The chemical problem at this site was how to cover a surface where greasy helical side chains sat among charges of both signs. A binder had to bury the first kind without stranding the second away from water. The target was a LytTR family DNA-binding domain-containing protein from Pygmaiobacter massiliensis, possibly just one domain of it, and the binder was a 116-residue nanobody.

Target sequence: MGKQPIPVSHILYIESDKRLAVFHLIKEERERFSYYEKLSVLTAQLEPFGFLRIQKSFLVNMEHIVSLTPESVILSNSTALPISRQNSKMVLKIYATWKRAHKFT

Starting nanobody: EVKLVESGGGLVQPGGSLRLSCAASGSIPSFQNRGWYRQTPGKQRDLVADIFSIGIINYGDSVKGRFTISRDNTKNTVYLQMNSLKPEDTAVYYCYGQDYDLDTYWGQGTQVTVSS

Predicted complex (target, then binder):
């Protein structure tokens, strides 16, 4: 993990599994890695790099979102992740603003 | 434990202005979102305004153009400037914060009354 840096663009999403943060990757030989860390710490650290907390278990890289509804997000590898009902409006608003600043389509 | 305290409420005439403050003290978490809701008796709390750590701001439809949310991170305080106040703005105003673990914290509320 700390031996070689992974570009932020190669992280699809991070999920919480008990006390582990599990990083789901693309364009890397390994599909994932994990280490001991709270998702809240990672959410704060990665927010400036375009990561969005869509529910308590999932922190998603907005660069990899291809479809977003009030209930779910679809990532570039076709993974579907649920959005918490209580935070759906926040998630939609943040993504819309991010898309305006970064989207070219 | 974090403590959120509203101040600046009161009685004002229609067309007047008020500025609400919400100070955070105690064991302050890192907030991704701070804001204001309001509530009239017998109704649910409605979003008035919020501001995200990354600078995104939202307003309720009925207050757009009249209210302005801002923050002072050095004082851990969020403000609501309320201009062109109308009788329908009369409510208890609650500040809130949401941390990066999606937990929400509420103040005790401050009364705003718009009446001649």
């Amino acid at each position: 993990m700390g031996k070689q840096p992974i570009p932020v663009s190669h992280i699809l999403y991070i999920e919480s599994d008990k006390r582990l943060a599990v990083f789901h990757l693309i364009k890397e030989e390994r599909e994932r890695f994990s280490y001991y860390e709270k998702l809240s710490v990672l959410t704060a650290q990665l927010e400036p790099f375009g990561f969005l907390r869509i529910q308590k278990s999932f922190l998603v890289n907005m660069e990899h979102i291809v479809s977003l509804t009030p209930e779910s997000v679809i990532l570039s590898n076709s993974t579907a992740l649920p959005i918490s009902r209580q935070n759906s409006k926040m998630v939609l608003k943040i993504y819309a603003t991010w898309k305006r600043a970064h989207k070219f389509t | 434990e974090v403590k959120l305290v509203e101040s600046g409420g009161g009685l004002v005439q229609p067309g007047g202005s008020l500025r609400l403050s919400c100070a955070a003290s105690g064991s302050i978490p890192s907030f991704q979102n701070r804001g204001w809701y309001r509530q009239t008796p017998g109704k649910q709390r409605d979003l008035v305004a919020d501001i995200f750590s990354i600078g995104i701001i939202n307003y309720g439809d009925s207050v757009k153009g009249r209210f302005t949310i801002s923050r002072d991170n050095t004082k851990n305080t969020v403000y609501l400037q309320m201009n062109s106040l109308k009788p329908e703005d009369t409510a208890v105003y609650y500040c809130y914060g949401q941390d990066y673990d999606l937990d929400t914290y509420w103040g005790q509320g401050t009364q705003v009354t718009v009446s001649s």

Every structure and binding outcome here was computed, not measured. Numbering runs sequentially along each chain and follows no antibody scheme. The nanobody's CDR2 faced the target's helical Glu47, Met90, Lys93, Ile94 and Thr97, while CDR3 reached from the helix carrying Ser40 across to Arg53, Gln55, Lys56 and Asn87. Edits always refer to the nanobody, and each trial was made on and compared with the baseline, meaning the best design up to that point.

The first trial was S30R, at a CDR1 serine with no steady target contact. It was predicted to yield a binder about equivalent to the baseline, and was not kept. The arginine only grazed the target's Ala44, apparently too little to matter.

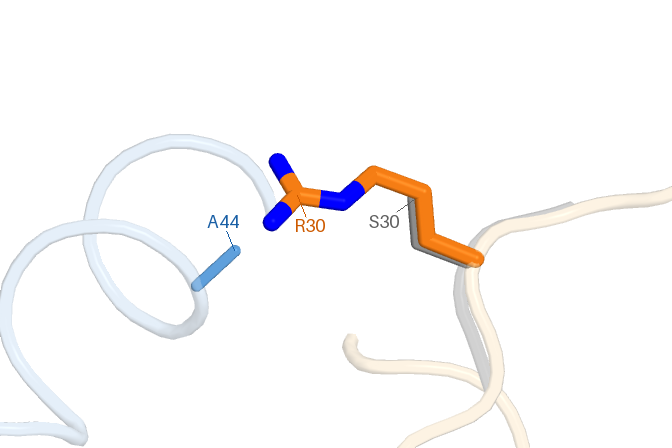
S30R near the target's Ala44, with the old side chain gray, the new one orange and target residues blue. In every panel, a dashed line is a polar contact in that particular model; some don't hold up in repeat predictions, and the text doesn't count them.

D103N changed a CDR3 aspartate that formed a salt bridge with the target's Lys56. The edit was predicted to hurt binding, and the complex could no longer be modelled with confidence. Asparagine keeps roughly the shape of aspartate without its charge, so the charge was probably what counted.

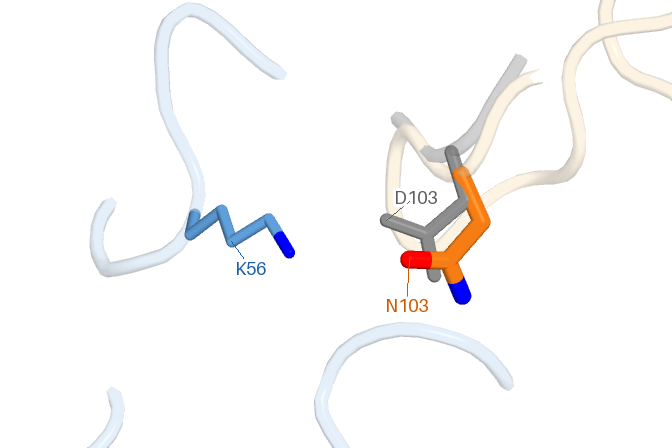
D103N beside the target's Lys56.

I56S replaced a CDR2 isoleucine resting against the target's Ile94 and Thr97. With this edit, predicted binding went down, and no reliable pose emerged. A small, polar serine would likely leave that hydrophobic stretch of helix poorly covered.

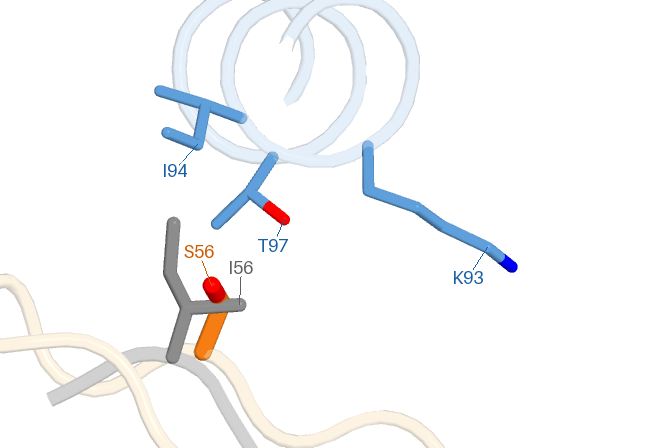
I56S with the target's Lys93, Ile94 and Thr97.

N58S shortened a CDR2 asparagine that lay against the target's Lys93 and hydrogen-bonded to it. Compared with the baseline, it was predicted to enhance affinity, and it was carried forward. Ser58 still touched Lys93, though without the hydrogen bond in this model. The smaller side chain may have fitted more easily beside the lysine, but the contacts alone did not explain the gain.

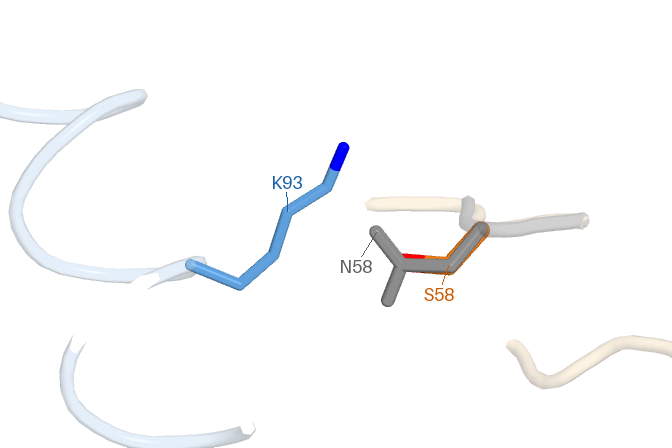
N58S next to the target's Lys93.

I54L altered the CDR2 isoleucine in contact with the target's Glu47. It yielded a looser binder in the prediction. Leucine still met Glu47, but the nanobody's Leu102 lost a contact that it made with the target's Asn87 in the baseline. Moving the side chain's branch point may have shifted how the whole nanobody sat.

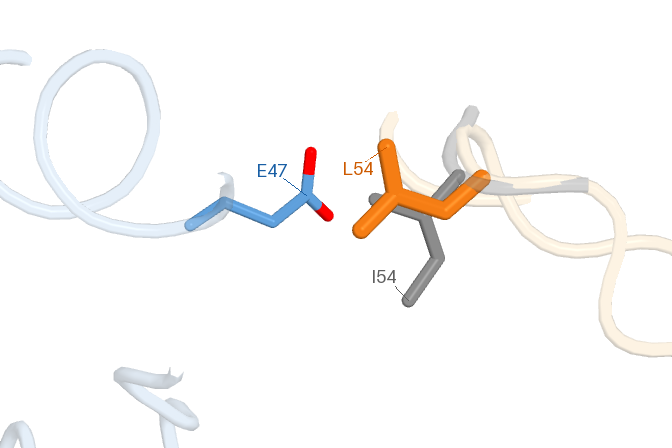
I54L against the target's Glu47.

F52L, I54A and I56S were tried together in CDR2, where Phe52 covered the target's Met90 and Ile94, Ile54 met Glu47, and Ile56 met Ile94 and Thr97. The set was predicted to hurt binding badly and left the pose uncertain. Stripping so much hydrophobic bulk was the likely cause. I56S alone had cost less, suggesting that one or both of the other edits added to the damage.

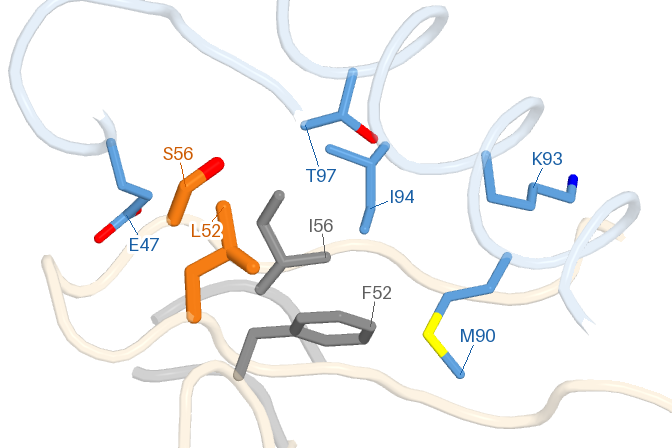
F52L and I56S with the target's Glu47, Met90, Lys93, Ile94 and Thr97.

I56Y put an aromatic ring in place of the isoleucine lying on the target's Ile94 and Thr97. Modelled binding fell. Tyrosine kept the Ile94 contact but not the one with Thr97, and the nanobody's Leu102 again came off the target's Asn87. Taken with the serine result, this suggested a spot suited to a compact, branched hydrophobe.

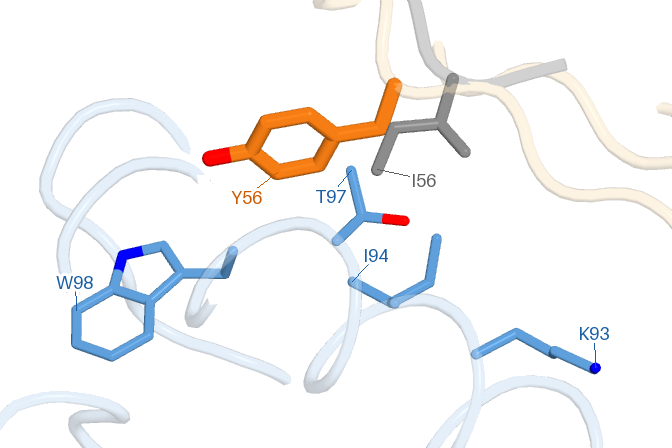
I56Y with the target's Lys93, Ile94, Thr97 and Trp98.

Y100K replaced a CDR3 tyrosine that lay along the target's Ser40, Thr43, Ala44 and Glu47, hydrogen-bonding to Glu47 and, through its backbone, to Arg53. It was predicted to reduce affinity sharply, with no trustworthy pose. Lysine could in principle pair with Glu47, but a flexible chain probably could not replace a flat ring against the helix.

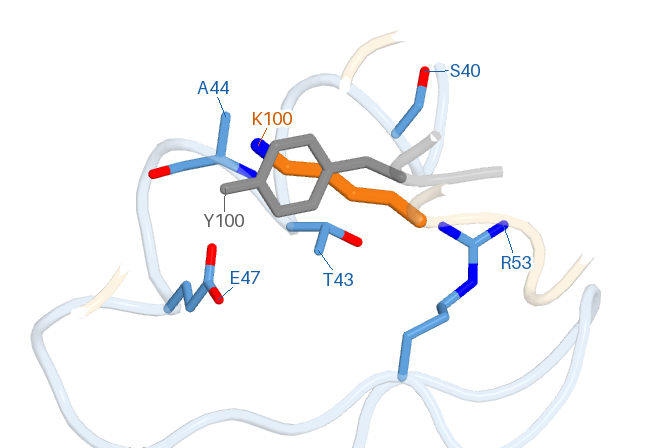
Y100K among the target's Ser40, Thr43, Ala44, Glu47 and Arg53.

R34M changed a CDR1 arginine that had no lasting contact with the target. It yielded a tighter predicted binder and joined N58S in the baseline. Methionine made no steady contact either, so the contacts offered no explanation. An indirect effect on the nanobody's own loops or charge was possible.

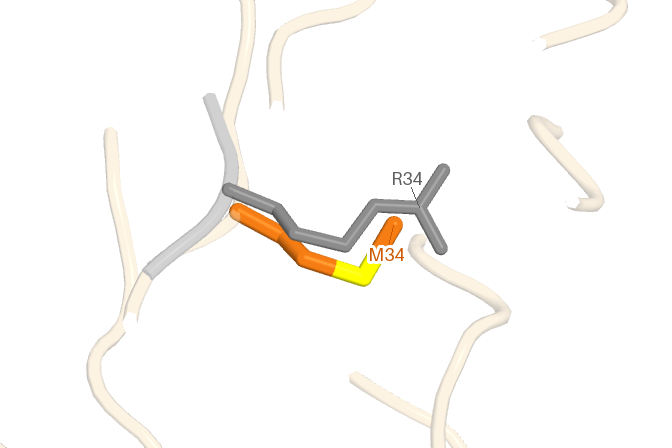
R34M, with no target residue close enough to be drawn.

S53R, Y100T and D101W came as a set. The nanobody's Ser53 hydrogen-bonded to the target's Glu47, Tyr100 lay along the Ser40 helix, and Asp101 touched Ser40 while forming a salt bridge with the target's Arg53. The combination was predicted to hurt binding severely, and no dependable complex was found. Losing both the ring and the acid could account for that, though no single edit could be blamed.

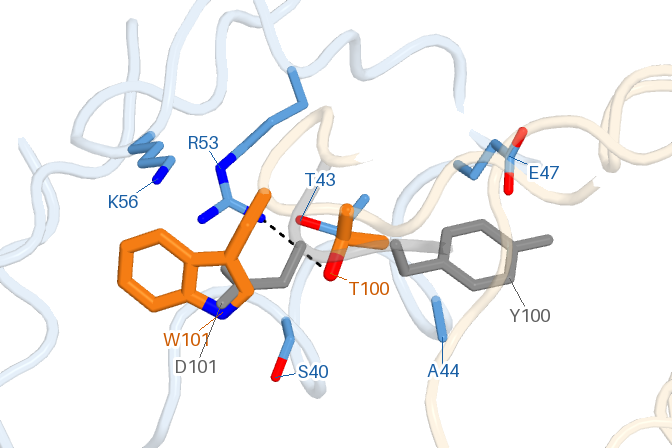
Y100T and D101W with the target's Ser40, Thr43, Ala44, Glu47, Arg53 and Lys56.

Q32R lengthened a CDR1 glutamine that only brushed the target's Glu47 and Met90. Applied to this baseline, it sent predicted binding far down and left the nanobody without a clear placement. The glutamine's faint contacts did not explain so large a drop. Perhaps the arginine could not be accommodated among the neighbours it had in this design.

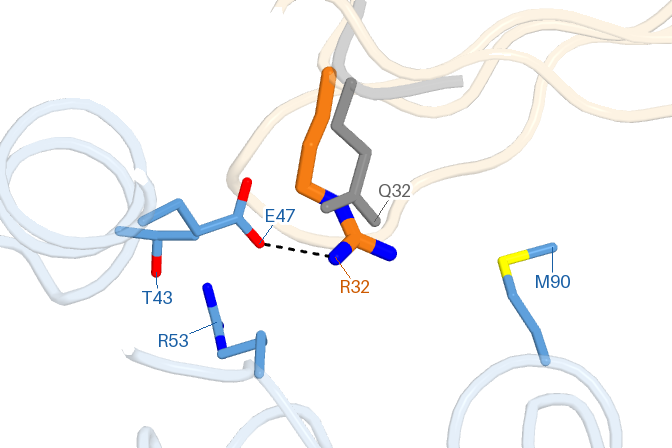
Q32R near the target's Thr43, Glu47, Arg53 and Met90.

The next trial combined I54N, Y100S and D101L, changing the isoleucine against the target's Glu47, the tyrosine along the Ser40 helix and the aspartate paired with Arg53. It was predicted to reduce affinity greatly, and the pose was unreliable. Removing nonpolar surface from both loops along with a salt bridge was plausibly too much, but the shares could not be separated.

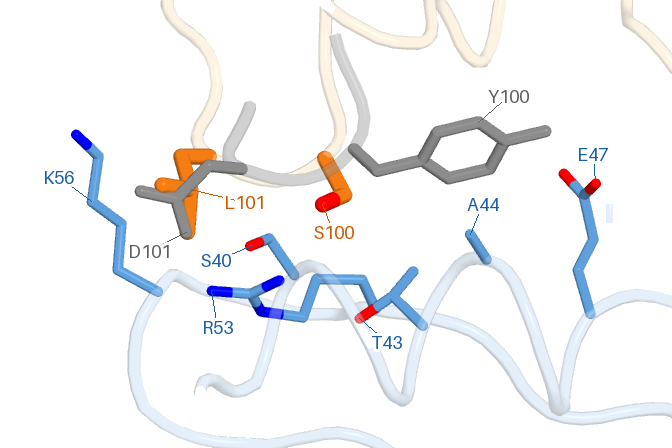
Y100S and D101L laid onto the earlier design's pose, with the target's Ser40, Thr43, Ala44, Glu47, Arg53 and Lys56.

S53A, Y100V and D101Y replaced the serine bonded to the target's Glu47, the tyrosine on the Ser40 helix and the aspartate bridging to the target's Arg53. They yielded a far looser binder by prediction, again without a credible pose. A valine at 100 with a ring one position along apparently could not stand in for the original pair, although S53A may also have contributed.

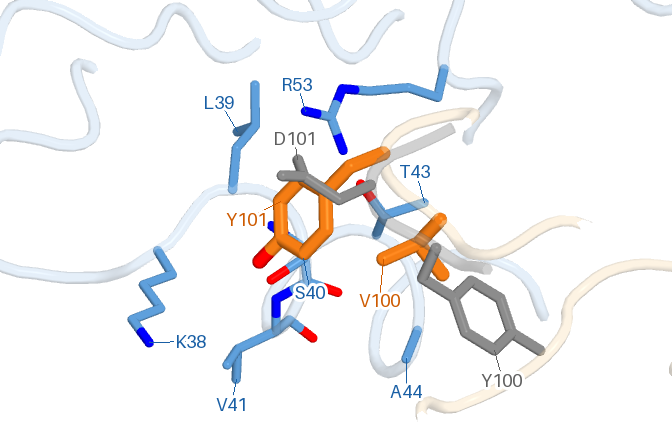
Y100V and D101Y laid onto the earlier design's pose, with target residues including Ser40, Thr43, Ala44 and Arg53.

L102G removed the CDR3 side chain nestled against the target's Arg53, Gln55 and Asn87. It was predicted to hurt binding heavily, and the complex became uncertain. Even polar side chains offer methylene groups to pack against, and glycine would probably leave a gap among them while loosening the loop.

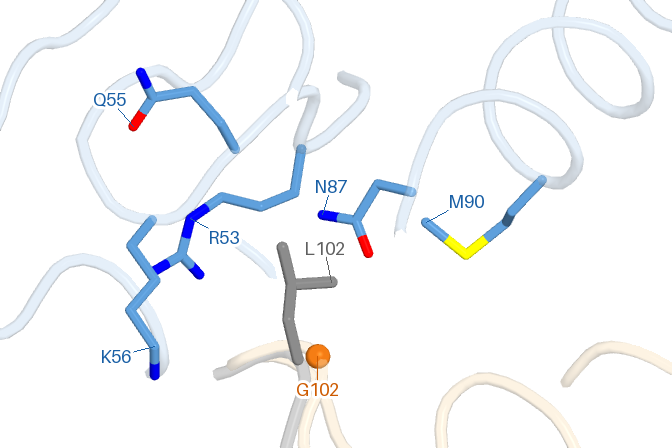
L102G with the target's Arg53, Gln55, Lys56, Asn87 and Met90.

S30R, Q32R and N33A were applied together in CDR1. Ser30 and Asn33 had no steady target contacts, and Gln32 skimmed the target's Glu47 and Met90. Predicted binding went up, and all three edits entered the baseline.

Arg32 now formed a salt bridge with Glu47, while Arg30 and Ala33 stayed clear of the target. The nanobody's Ser53 and Tyr100 gave up their hydrogen bonds to Glu47, Tyr100 stopped packing against it, and Tyr96 and Gln98 settled onto the target's Met90. Since Q32R alone had fared very poorly and S30R alone had been neutral, the gain seemed to depend on context. Ala33 may have let the loop position Arg32, but N33A was never tried alone.

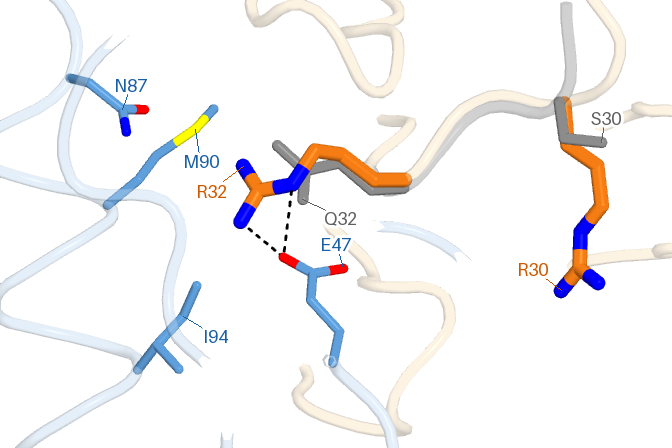
Q32R and S30R with the target's Glu47, Asn87, Met90 and Ile94.

D103E added a methylene to the aspartate paired with the target's Lys56. It was predicted to preserve affinity, and the baseline stayed as it was. Glutamate kept the salt bridge, and the nanobody's Leu102 gained contact with Lys56. Set beside D103N, this suggested that negative charge mattered more here than exact length.

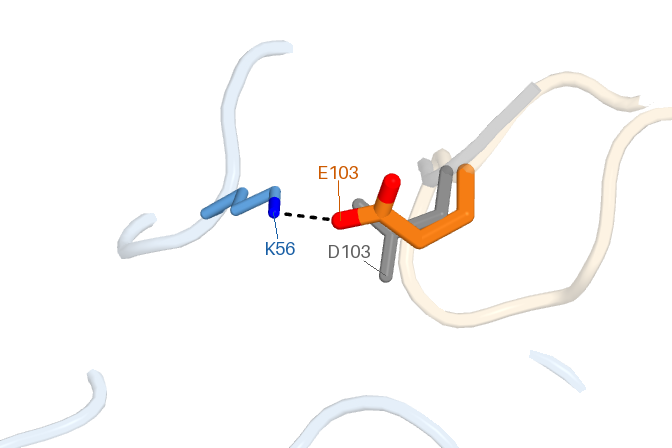
D103E beside the target's Lys56.

D101L, now on its own, replaced the aspartate that touched the target's Ser40 and paired with Arg53. It yielded a looser predicted binder. Leucine kept the Ser40 contact but could not form the salt bridge, which was the likely cost. The neighbouring Leu102 also traded the target's Asn87 for Lys56.

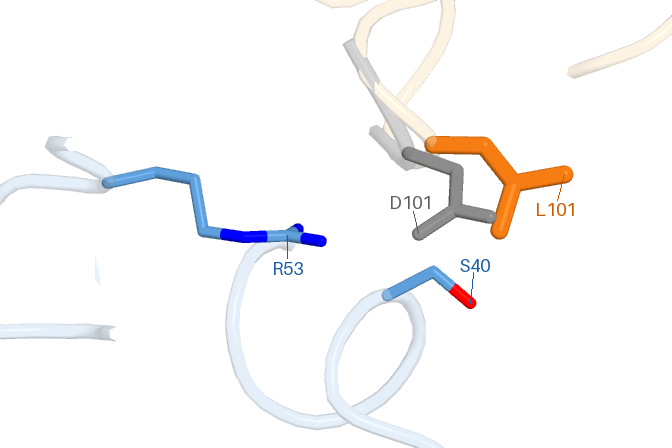
D101L with the target's Ser40 and Arg53.

L102E put an acid in place of the leucine against the target's Arg53, Gln55 and Asn87. It was predicted to hurt binding a great deal, with no convincing pose. Despite the positive charges nearby, this position seemed to need nonpolar bulk, as the glycine result had also implied. A carboxylate between Asp101 and Asp103 may also have crowded like charges.

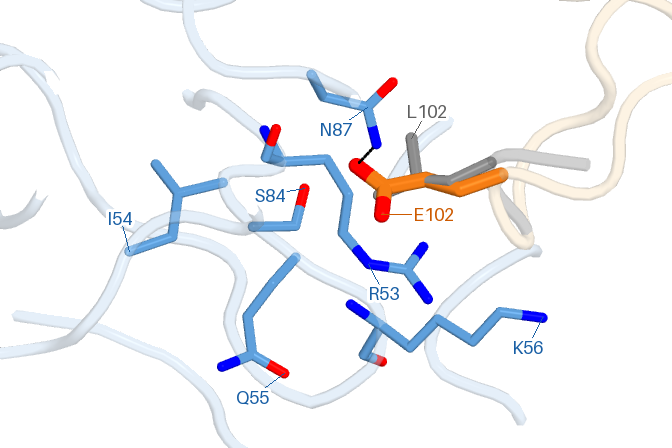
L102E with target residues including Arg53, Gln55, Lys56 and Asn87.

I28N changed a CDR1 isoleucine with no persistent target contact. Predicted binding stayed about flat, and the edit was not kept. Asparagine did not engage the target either, consistent with a position outside the interface.

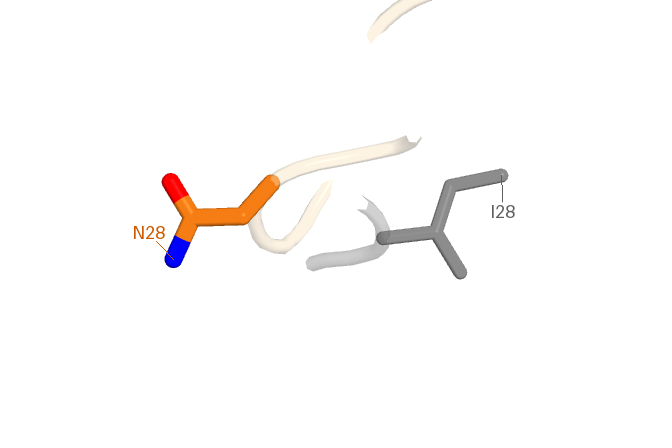
I28N with the old binder laid onto the new pose and no target residue close enough to be drawn.

The best design overall therefore carried S30R, Q32R, N33A, R34M and N58S. It was predicted to bind far better than the starting nanobody, although the modelled interface was only moderately confident.

Final nanobody: EVKLVESGGGLVQPGGSLRLSCAASGSIPRFRAMGWYRQTPGKQRDLVADIFSIGIISYGDSVKGRFTISRDNTKNTVYLQMNSLKPEDTAVYYCYGQDYDLDTYWGQGTQVTVSS

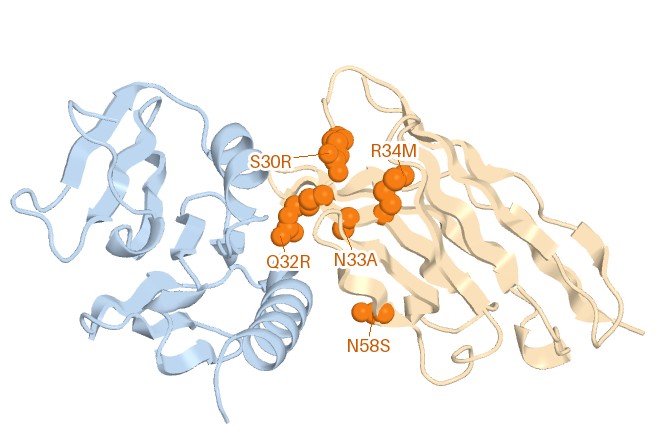
The whole final complex, with the target pale blue, the binder pale orange and the side chains that differ from the start as orange spheres.

On the target's hydrophobic patch, the predictions favored keeping the binder's Phe52 over Met90 and Ile94, and a compact hydrophobe, Ile56, against Ile94 and Thr97. Isoleucine was preferred to leucine at binder position 54, beside the target's Glu47 and Pro48. At the patch's edge, the target's Lys93 suited a small Ser58, which hydrogen-bonded to it in the final model, while the binder's Asp50 supplied a salt bridge. The binder's Tyr96 and Gln98 also covered Met90, with Gln98 bonding to the target's Asn87, though Asp50, Tyr96 and Gln98 were never varied.

In CDR3, the predictions favored a ring, an acid, a hydrophobe and another acid in a row: Tyr100 along the target's Ser40, Thr43 and Ala44, Asp101 for Arg53, Leu102 against Arg53, Gln55 and Asn87, and aspartate or glutamate at 103 for Lys56. In CDR1 they favored methionine at 34, and an Arg32 paired with the target's Glu47, but the latter only in company with Arg30 and Ala33. The changes they disfavored were shrinking the CDR2 hydrophobes, putting tyrosine at 56, replacing Tyr100, neutralizing either of those CDR3 acids, and swapping Leu102 for glycine or an acid.